# Designing a nanobody against a Flavobacterium helix-turn-helix protein

The starting design is a 124-residue nanobody (VHH) modelled against helices and adjoining loops of its target, a bacteriophage CI repressor helix-turn-helix domain-containing protein from Flavobacterium.

Target sequence: MNDATSRFLDVYEYLKTKKIVKNSRDFANELNISTSLFTEISKKRTNAGMIPIQNLIKKYKDIDANWLLTGEGSMIKNSSIEININYKELAEARLEIISLKDEKIEWLNKELKKKKGL

Starting nanobody: QVQLVESGGGLVQTGDSLRLSCAASGRTLSDLESGWFRQAPGKERELVAAIDSDDGTTYYADFAKGRFTISRDNAKNMLYLRMSSLKPEDTAVYYCAADDLINDEFKVEYFDYWGQGTQVTVSS

Structure prediction before any mutation:
């Protein structure tokens, strides 16, 4: 089983966990492939060919095609400006918290040295 | 993990009826594709009957049609095979099987979960 097939199956598990697809029949139907073909892929008897992969990308537009084919990047596209703004804001807030925690750690270390010197 | 335990096998006479039971644990059968297979000495394991997890549609091998009935009791998590008009050629070990994937072809290699089997012997 090649790496793209592995990622194809990871997408199925992701979609099932998110309750976007109900089961293997639902997934196969959404991709216009037979339940037998999906079973062969899932049991590692064949690789996901071009048709299952194309149909997955066409159906689920949030899945990154470059990641699916090459493994580079992430499974989910960063597909909205609002989402990107939220991550930037979160990252900036987390950096500020780290800075504040660093200051507190340094202060606590000074207090510990005072007690140890006693 | 799914555990399957068959019971109800034994020695019977030609023309008799017999009901096999399969107790499932670990998962509910309503979430699984499940069925009965059999293996006679010197032969390959073959489908007897299967039941769909979504809509309860039943499927039968040609030799079973009209003589065997598969059913599922979701409340008891049990799978059944009622066999009637038994013949010596029905002599085999009967296996309960299940799988996470839903498939319309019911090949032996598509089922990951298997019971230990129960012997059915039909004498003349």
């Amino acid at each position: 089983m090649n790496d793209a097939t592995s990622r194809f199956l990871d997408v199925y598990e992701y979609l099932k966990t998110k309750k976007i697809v109900k089961n293997s029949r639902d997934f196969a139907n959404e991709l216009n492939i037979s339940t037998s073909l999906f079973t062969e892929i899932s049991k590692k008897r064949t690789n996901a060919g071009m048709i299952p992969i194309q149909n997955l990308i066409k159906k689920y537009k949030d899945i990154d095609a470059n990641w699916l084919l090459t493994g580079e990047g992430s499974m989910i596209k960063n597909s909205s400006i609002e989402i990107n703004i939220n991550y930037k804001e979160l990252a900036e807030a987390r950096l500020e918290i780290i800075s504040l925690k660093d200051e507190k750690i340094e202060w606590l270390n000074k207090e510990l040295k005072k007690k140890k010197g006693l | 993990q799914v555990q399957l335990v068959e019971s109800g096998g034994g020695l019977v006479q030609t023309g008799d009826s017999l009901r096999l039971s399969c107790a499932a644990s670990g998962r509910t059968l309503s979430d699984l594709e499940s069925g009965w297979f059999r293996q006679a000495p010197g032969k390959e394991r073959e489908l007897v009957a299967a039941i769909d997890s979504d809509d309860g549609t039943t499927y039968y091998a040609d030799f079973a049609k009209g003589r065997f009935t598969i059913s599922r009791d979701n409340a008891k998590n049990m799978l059944y095979l009622r066999m009637s008009s038994l013949k010596p050629e029905d002599t085999a070990v009967y296996y309960c099987a299940a799988d996470d994937l839903i498939n319309d072809e019911f090949k032996v290699e598509y089922f990951d979960y298997w019971g230990q089997g129960t012997q059915v012997t039909v004498s003349s």

Numbering runs sequentially along each chain, without an antibody scheme. In the binder's CDR2 loop, D52 and D54 form salt bridges with target R25. In CDR3, D104 also pairs with R25, while D99 and D112 pair with target K43. Binder L101, I102 and Y110 rest against target residues around S24 and T39, and binder N103 hydrogen-bonds to target T35, S36 and T39.

All structures and binding outcomes here are computational estimates, and none has been measured.

## 1. I102D and E105D

True or false: I102D with E105D strengthens predicted binding to the target.

Result: False; predicted binding gets weaker. Binder D102 stops packing against target N23, and binder D54 loses its bonds to target N23 and R25. D105 preserves the hydrogen bond to target S36. The losses cluster around position 102, but this design isolates neither mutation. The starting design remains the current lead.

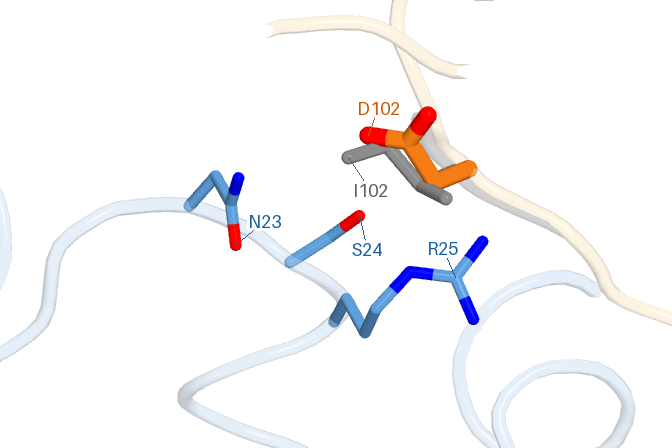
I102D beside target N23, S24 and R25, with the old side chain gray, the new one orange and target residues blue. In every panel, a dashed line is a polar contact in that particular model; the discussion ignores those that don't recur across predictions.

## 2. I102V and Y110F

Describe how the variant with I102V and Y110F is expected to bind compared with the current lead.

Result: It is expected to bind more tightly. The smaller V102 retains isoleucine's contacts with target N23, S24 and R25. F110 gives up the hydrogen bond to target E40 but still lies against T39 and E40, and now S36. Binder N103 and D104 gain contact with target T35. Either mutation could be responsible, and both carry forward.

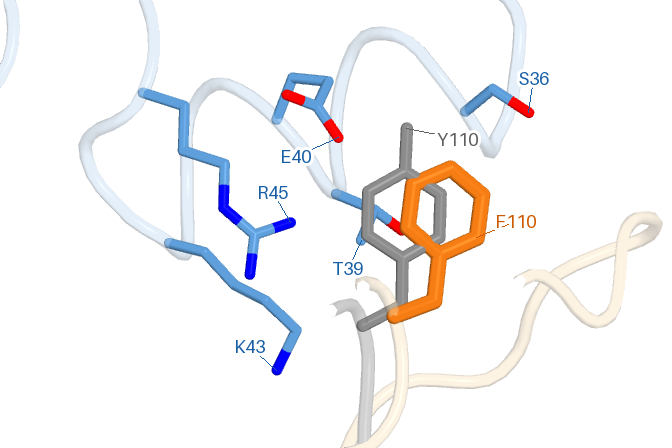
Y110F with target S36, T39, E40, K43 and R45.

## 3. N103L

State whether N103L is favourable or unfavourable for predicted binding.

Result: Favourable. Leucine trades asparagine's hydrogen bonds to target T35, S36 and T39 for packing against T39. Binder D104, E105 and E109 also lose hydrogen bonds, but L101 now reaches target S42 and K43, and the F110 backbone bonds to K43. Better neighbouring packing may outweigh polar bonds that must compete with water. N103L joins the current lead.

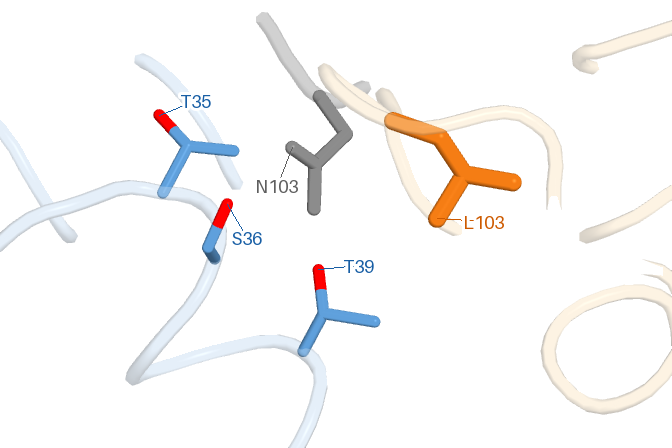
N103L with target T35, S36 and T39.

## 4. D104F

True or false: D104F strengthens modelled binding.

Result: False; modelled binding gets much weaker. In the current lead, D104 forms a salt bridge with target R25 and rests against T35. Phenylalanine is bulky and cannot supply that charge, which may explain the loss. The variant's placement is too uncertain to describe new contacts, and it is dropped.

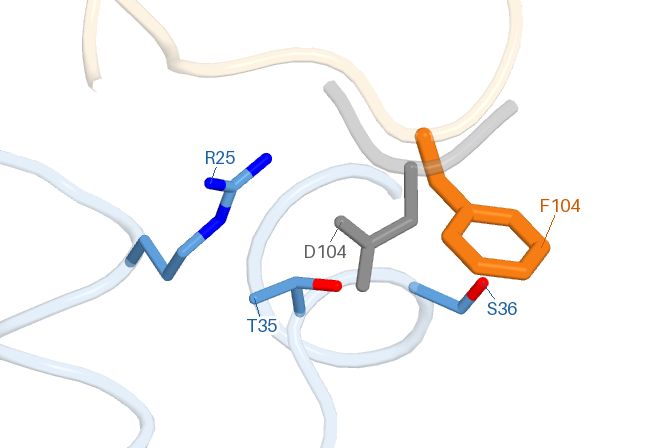
D104F with target R25, T35 and S36.

## 5. D54N

Describe how the D54N variant is predicted to bind compared with the current lead.

Result: It is predicted to bind far more weakly and is set aside. Asparagine keeps the hydrogen bond to target N23 but loses aspartate's salt bridges with K22 and R25. Because the side chains are nearly the same size, the negative charge is probably what matters.

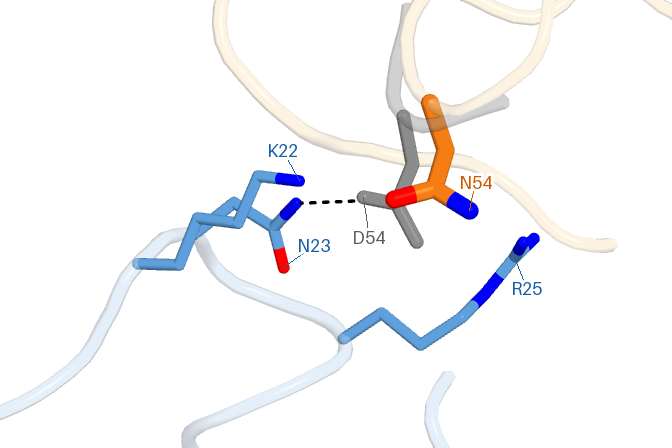
D54N with target K22, N23 and R25.

## 6. D104Y

State whether D104Y is favourable or unfavourable for computed binding.

Result: Strongly unfavourable. Tyrosine lies against target S36 and T39 and hydrogen-bonds to E40, but the salt bridge with R25 is gone. Binder L103 and F110 also lose packing with target T39 and E40, respectively. Both aromatic replacements fare badly, suggesting that this site needs a small acid. D104 stays.

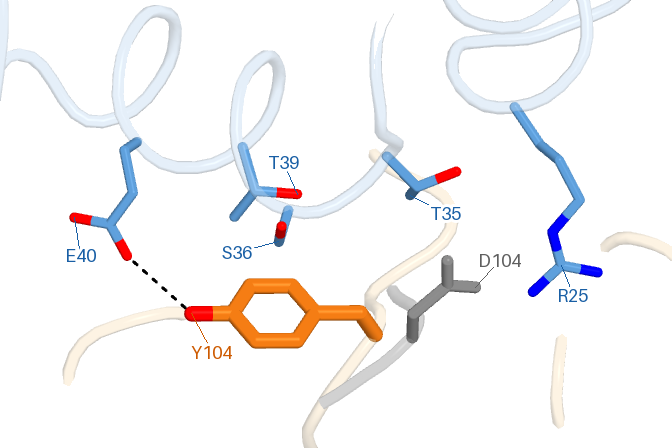
D104Y with target R25, T35, S36, T39 and E40.

## 7. D55S and V102D

True or false: D55S with V102D strengthens predicted binding.

Result: False; predicted binding falls sharply. In CDR2, D55 only grazes target R25, and serine makes no lasting contact. D102 keeps valine's contacts while adding hydrogen bonds to target S24 and R25 and a salt bridge with R25. These gains do not explain the decline. Stripping water from the new charge may be costly, though D55S could contribute. Neither mutation is kept.

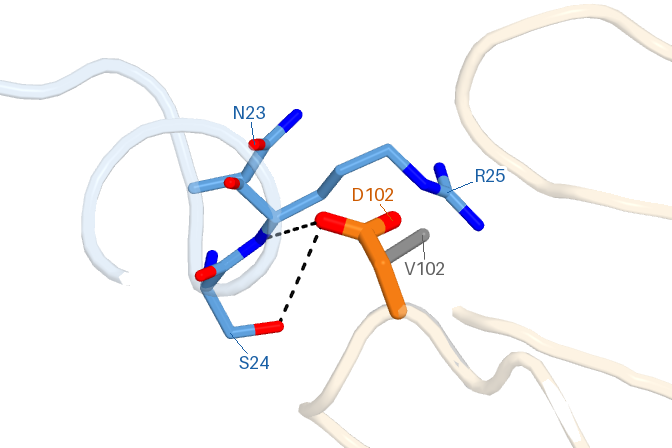
V102D with target N23, S24 and R25.

## 8. L101I

Describe how the L101I variant is expected to bind compared with the current lead.

Result: It is expected to bind more weakly, so L101 stays. Isoleucine still meets target S24, T39 and K43 but exchanges S42 for F38. Binder L103 and F110 lose some packing, and binder R27 comes near the similarly positive target K16. Branching closer to the backbone may unsettle the loop's fit.

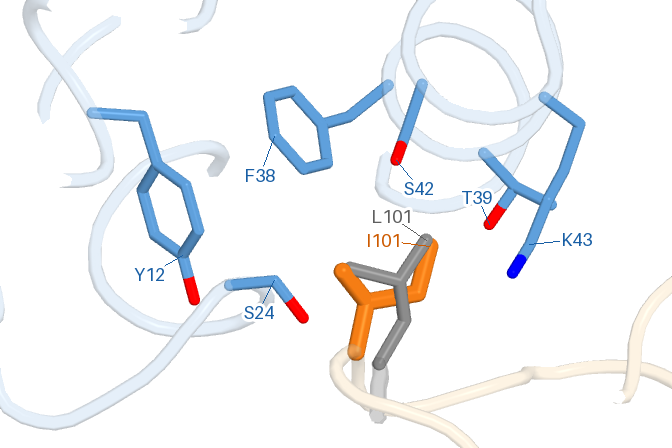
L101I with target Y12, S24, F38, T39, S42 and K43.

## 9. F110D

State whether F110D is favourable or unfavourable for modelled binding.

Result: Favourable. Aspartate gives up the ring's packing against target T39 and E40, keeps the backbone hydrogen bond to K43 and forms a salt bridge with R45. Binder E109 also gains packing and a backbone hydrogen bond with target R45. Engaging this arginine apparently outweighs sitting near the negative target E40. F110D joins the current lead.

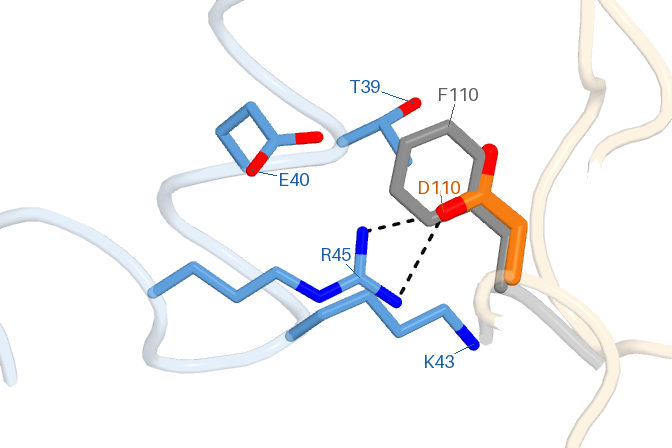
F110D with target T39, E40, K43 and R45.

## 10. V102M

True or false: V102M strengthens computed binding.

Result: False; computed binding gets much weaker, and V102 stays. Like valine, methionine rests against target N23 and R25 and makes a backbone hydrogen bond to S24, so the contacts leave the loss unexplained. A longer, more flexible side chain may be harder to accommodate.

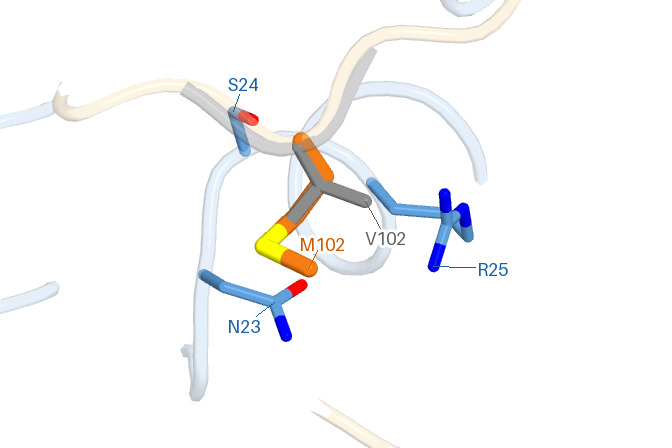
V102M with target N23, S24 and R25.

## 11. K107R

Describe how the K107R variant is predicted to bind compared with the current lead.

Result: It is predicted to bind about as well. Binder K107 hardly reaches target E40, whereas arginine forms a salt bridge with it but also approaches the positive target R45. Attraction and repulsion may roughly cancel. The current lead keeps K107.

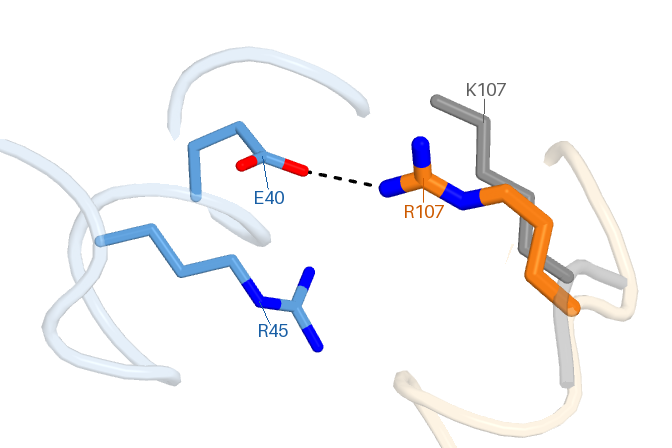
K107R with target E40 and R45.

## 12. E105H

State whether E105H is favourable or unfavourable for predicted binding.

Result: Neither; it looks neutral. In the current lead, E105 has no persistent contact with the target, and histidine only brushes target S36. This CDR3 position seems to contribute little with either side chain. The mutation is not carried forward.

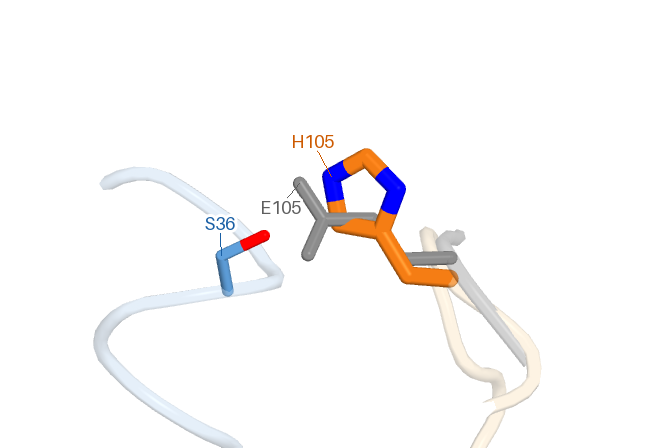
E105H with target S36.

## 13. L103P

True or false: L103P strengthens modelled binding.

Result: False; modelled binding drops steeply. In the current lead, L103 makes only glancing contact with target R25 and T39. Proline adds a backbone hydrogen bond to R25, so direct contacts do not account for the drop. Its ring restricts the backbone and may strain CDR3 between binder V102 and D104. L103 stays.

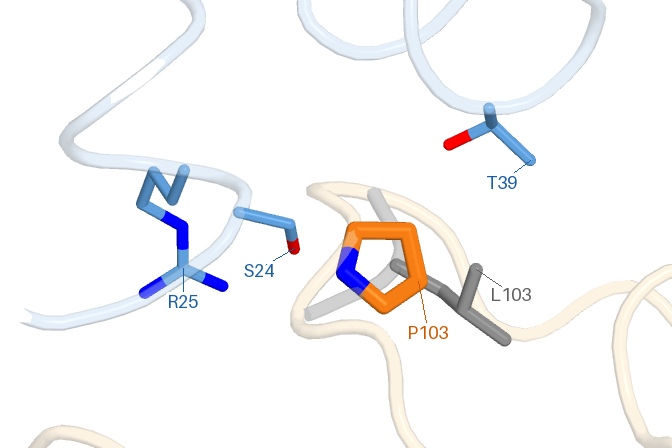
L103P with target S24, R25 and T39.

## 14. D99G and L103A

Describe how the variant with D99G and L103A is expected to bind compared with the current lead.

Result: It is expected to bind far more weakly. Glycine removes the acid that pairs with target K43 and may loosen CDR3, while alanine shortens a side chain that skims target R25 and T39. The variant cannot be placed reliably, and the effects cannot be separated. Both mutations are dropped.

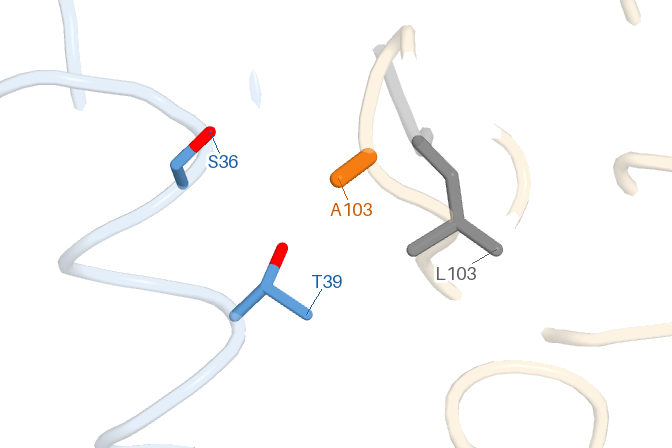
L103A laid onto the earlier design's pose, with target S36 and T39.

## 15. V102D

State whether V102D alone is favourable or unfavourable for computed binding.

Result: Strongly unfavourable, even without D55S. Aspartate retains valine's contacts with target N23, S24 and R25 and adds hydrogen bonds to S24 and the R25 backbone. Those bonds may not repay the cost of partly burying a charge. Together with V102M, this suggests a preference for a compact nonpolar residue. V102 stays.

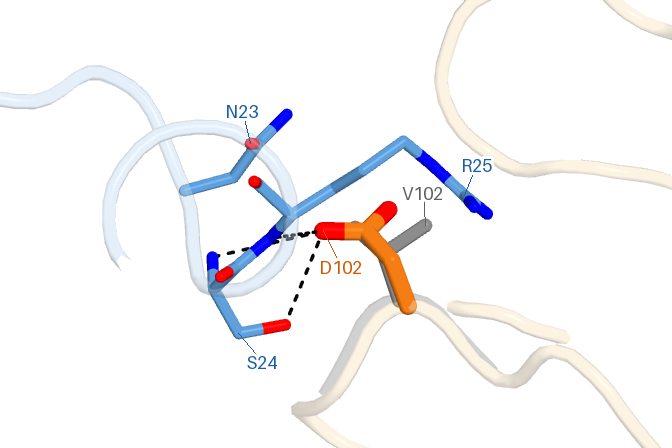
V102D with target N23, S24 and R25.

## 16. E109W

True or false: E109W strengthens predicted binding.

Result: False; predicted binding is essentially unchanged. Tryptophan loses glutamate's packing against target R45 but preserves the backbone hydrogen bond to it. A position that acts mainly through its backbone can plausibly tolerate a very different side chain. The current lead keeps E109.

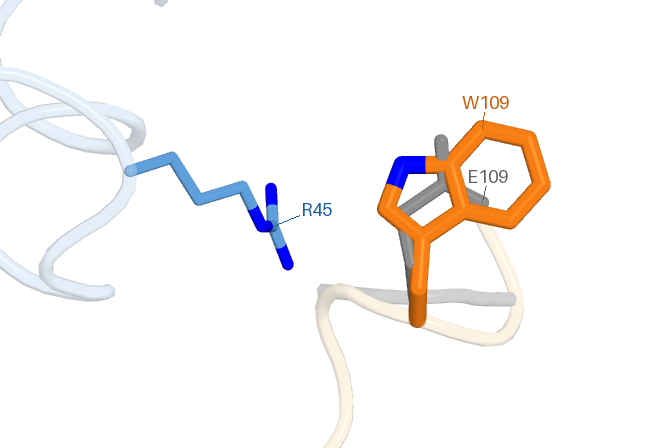
E109W with target R45.

## 17. L101V

Describe how the L101V variant is predicted to bind compared with the current lead.

Result: It is predicted to bind much more weakly. Valine touches target S24 and F38 but loses leucine's contacts with T39, S42 and K43. It branches early like isoleucine and is shorter still, so leucine's shape and reach both appear to matter. L101 stays.

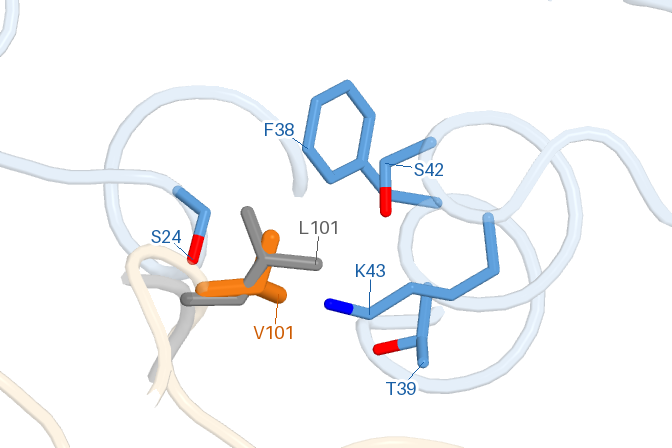
L101V with target S24, F38, T39, S42 and K43.

## What this target wants from a binder

The best design overall is design 9, which differs from the start by I102V, N103L and Y110D, the last reached through phenylalanine. Its predicted binding is far better than the starting design's, and its interface is modelled with confidence.

Final nanobody: QVQLVESGGGLVQTGDSLRLSCAASGRTLSDLESGWFRQAPGKERELVAAIDSDDGTTYYADFAKGRFTISRDNAKNMLYLRMSSLKPEDTAVYYCAADDLVLDEFKVEDFDYWGQGTQVTVSS

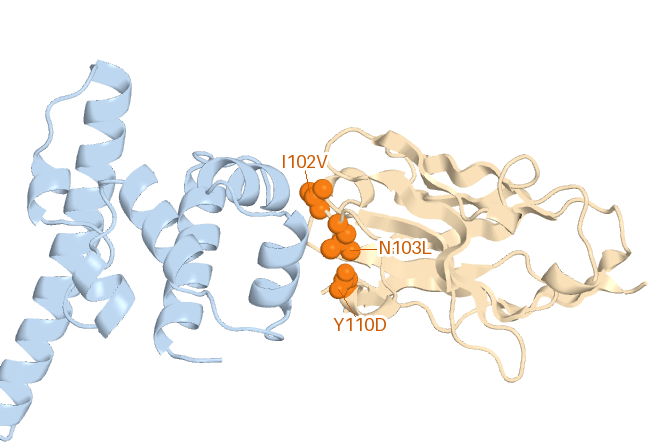
The whole final complex, with the target pale blue, the binder pale orange and side chains that differ from the start as orange spheres.

The predictions favour acidic side chains facing the target's positive residues. Binder D52, D54 and D104 gather around target R25, with D54 also reaching K22. Binder D99 and D112 pair with target K43, and binder D110 with target R45. Single mutations support the acids at 54, 104 and 110; D99 is changed only alongside another residue, and D52 and D112 are untested.

Between these charges, the predictions favour nonpolar side chains of particular shapes: leucine at 101 to span target S24, T39, S42 and K43, compact valine at 102 against target N23 and R25, and leucine at 103. Binder positions 105, 107 and 109 tolerate the replacements tried without a clear gain.

The changes to avoid, by these predictions, are removing the charge at 54, placing an aromatic ring at 104, using isoleucine or valine at 101, putting aspartate or methionine at 102, and introducing proline at 103. Extra hydrogen bonds alone are a poor guide to better predicted binding.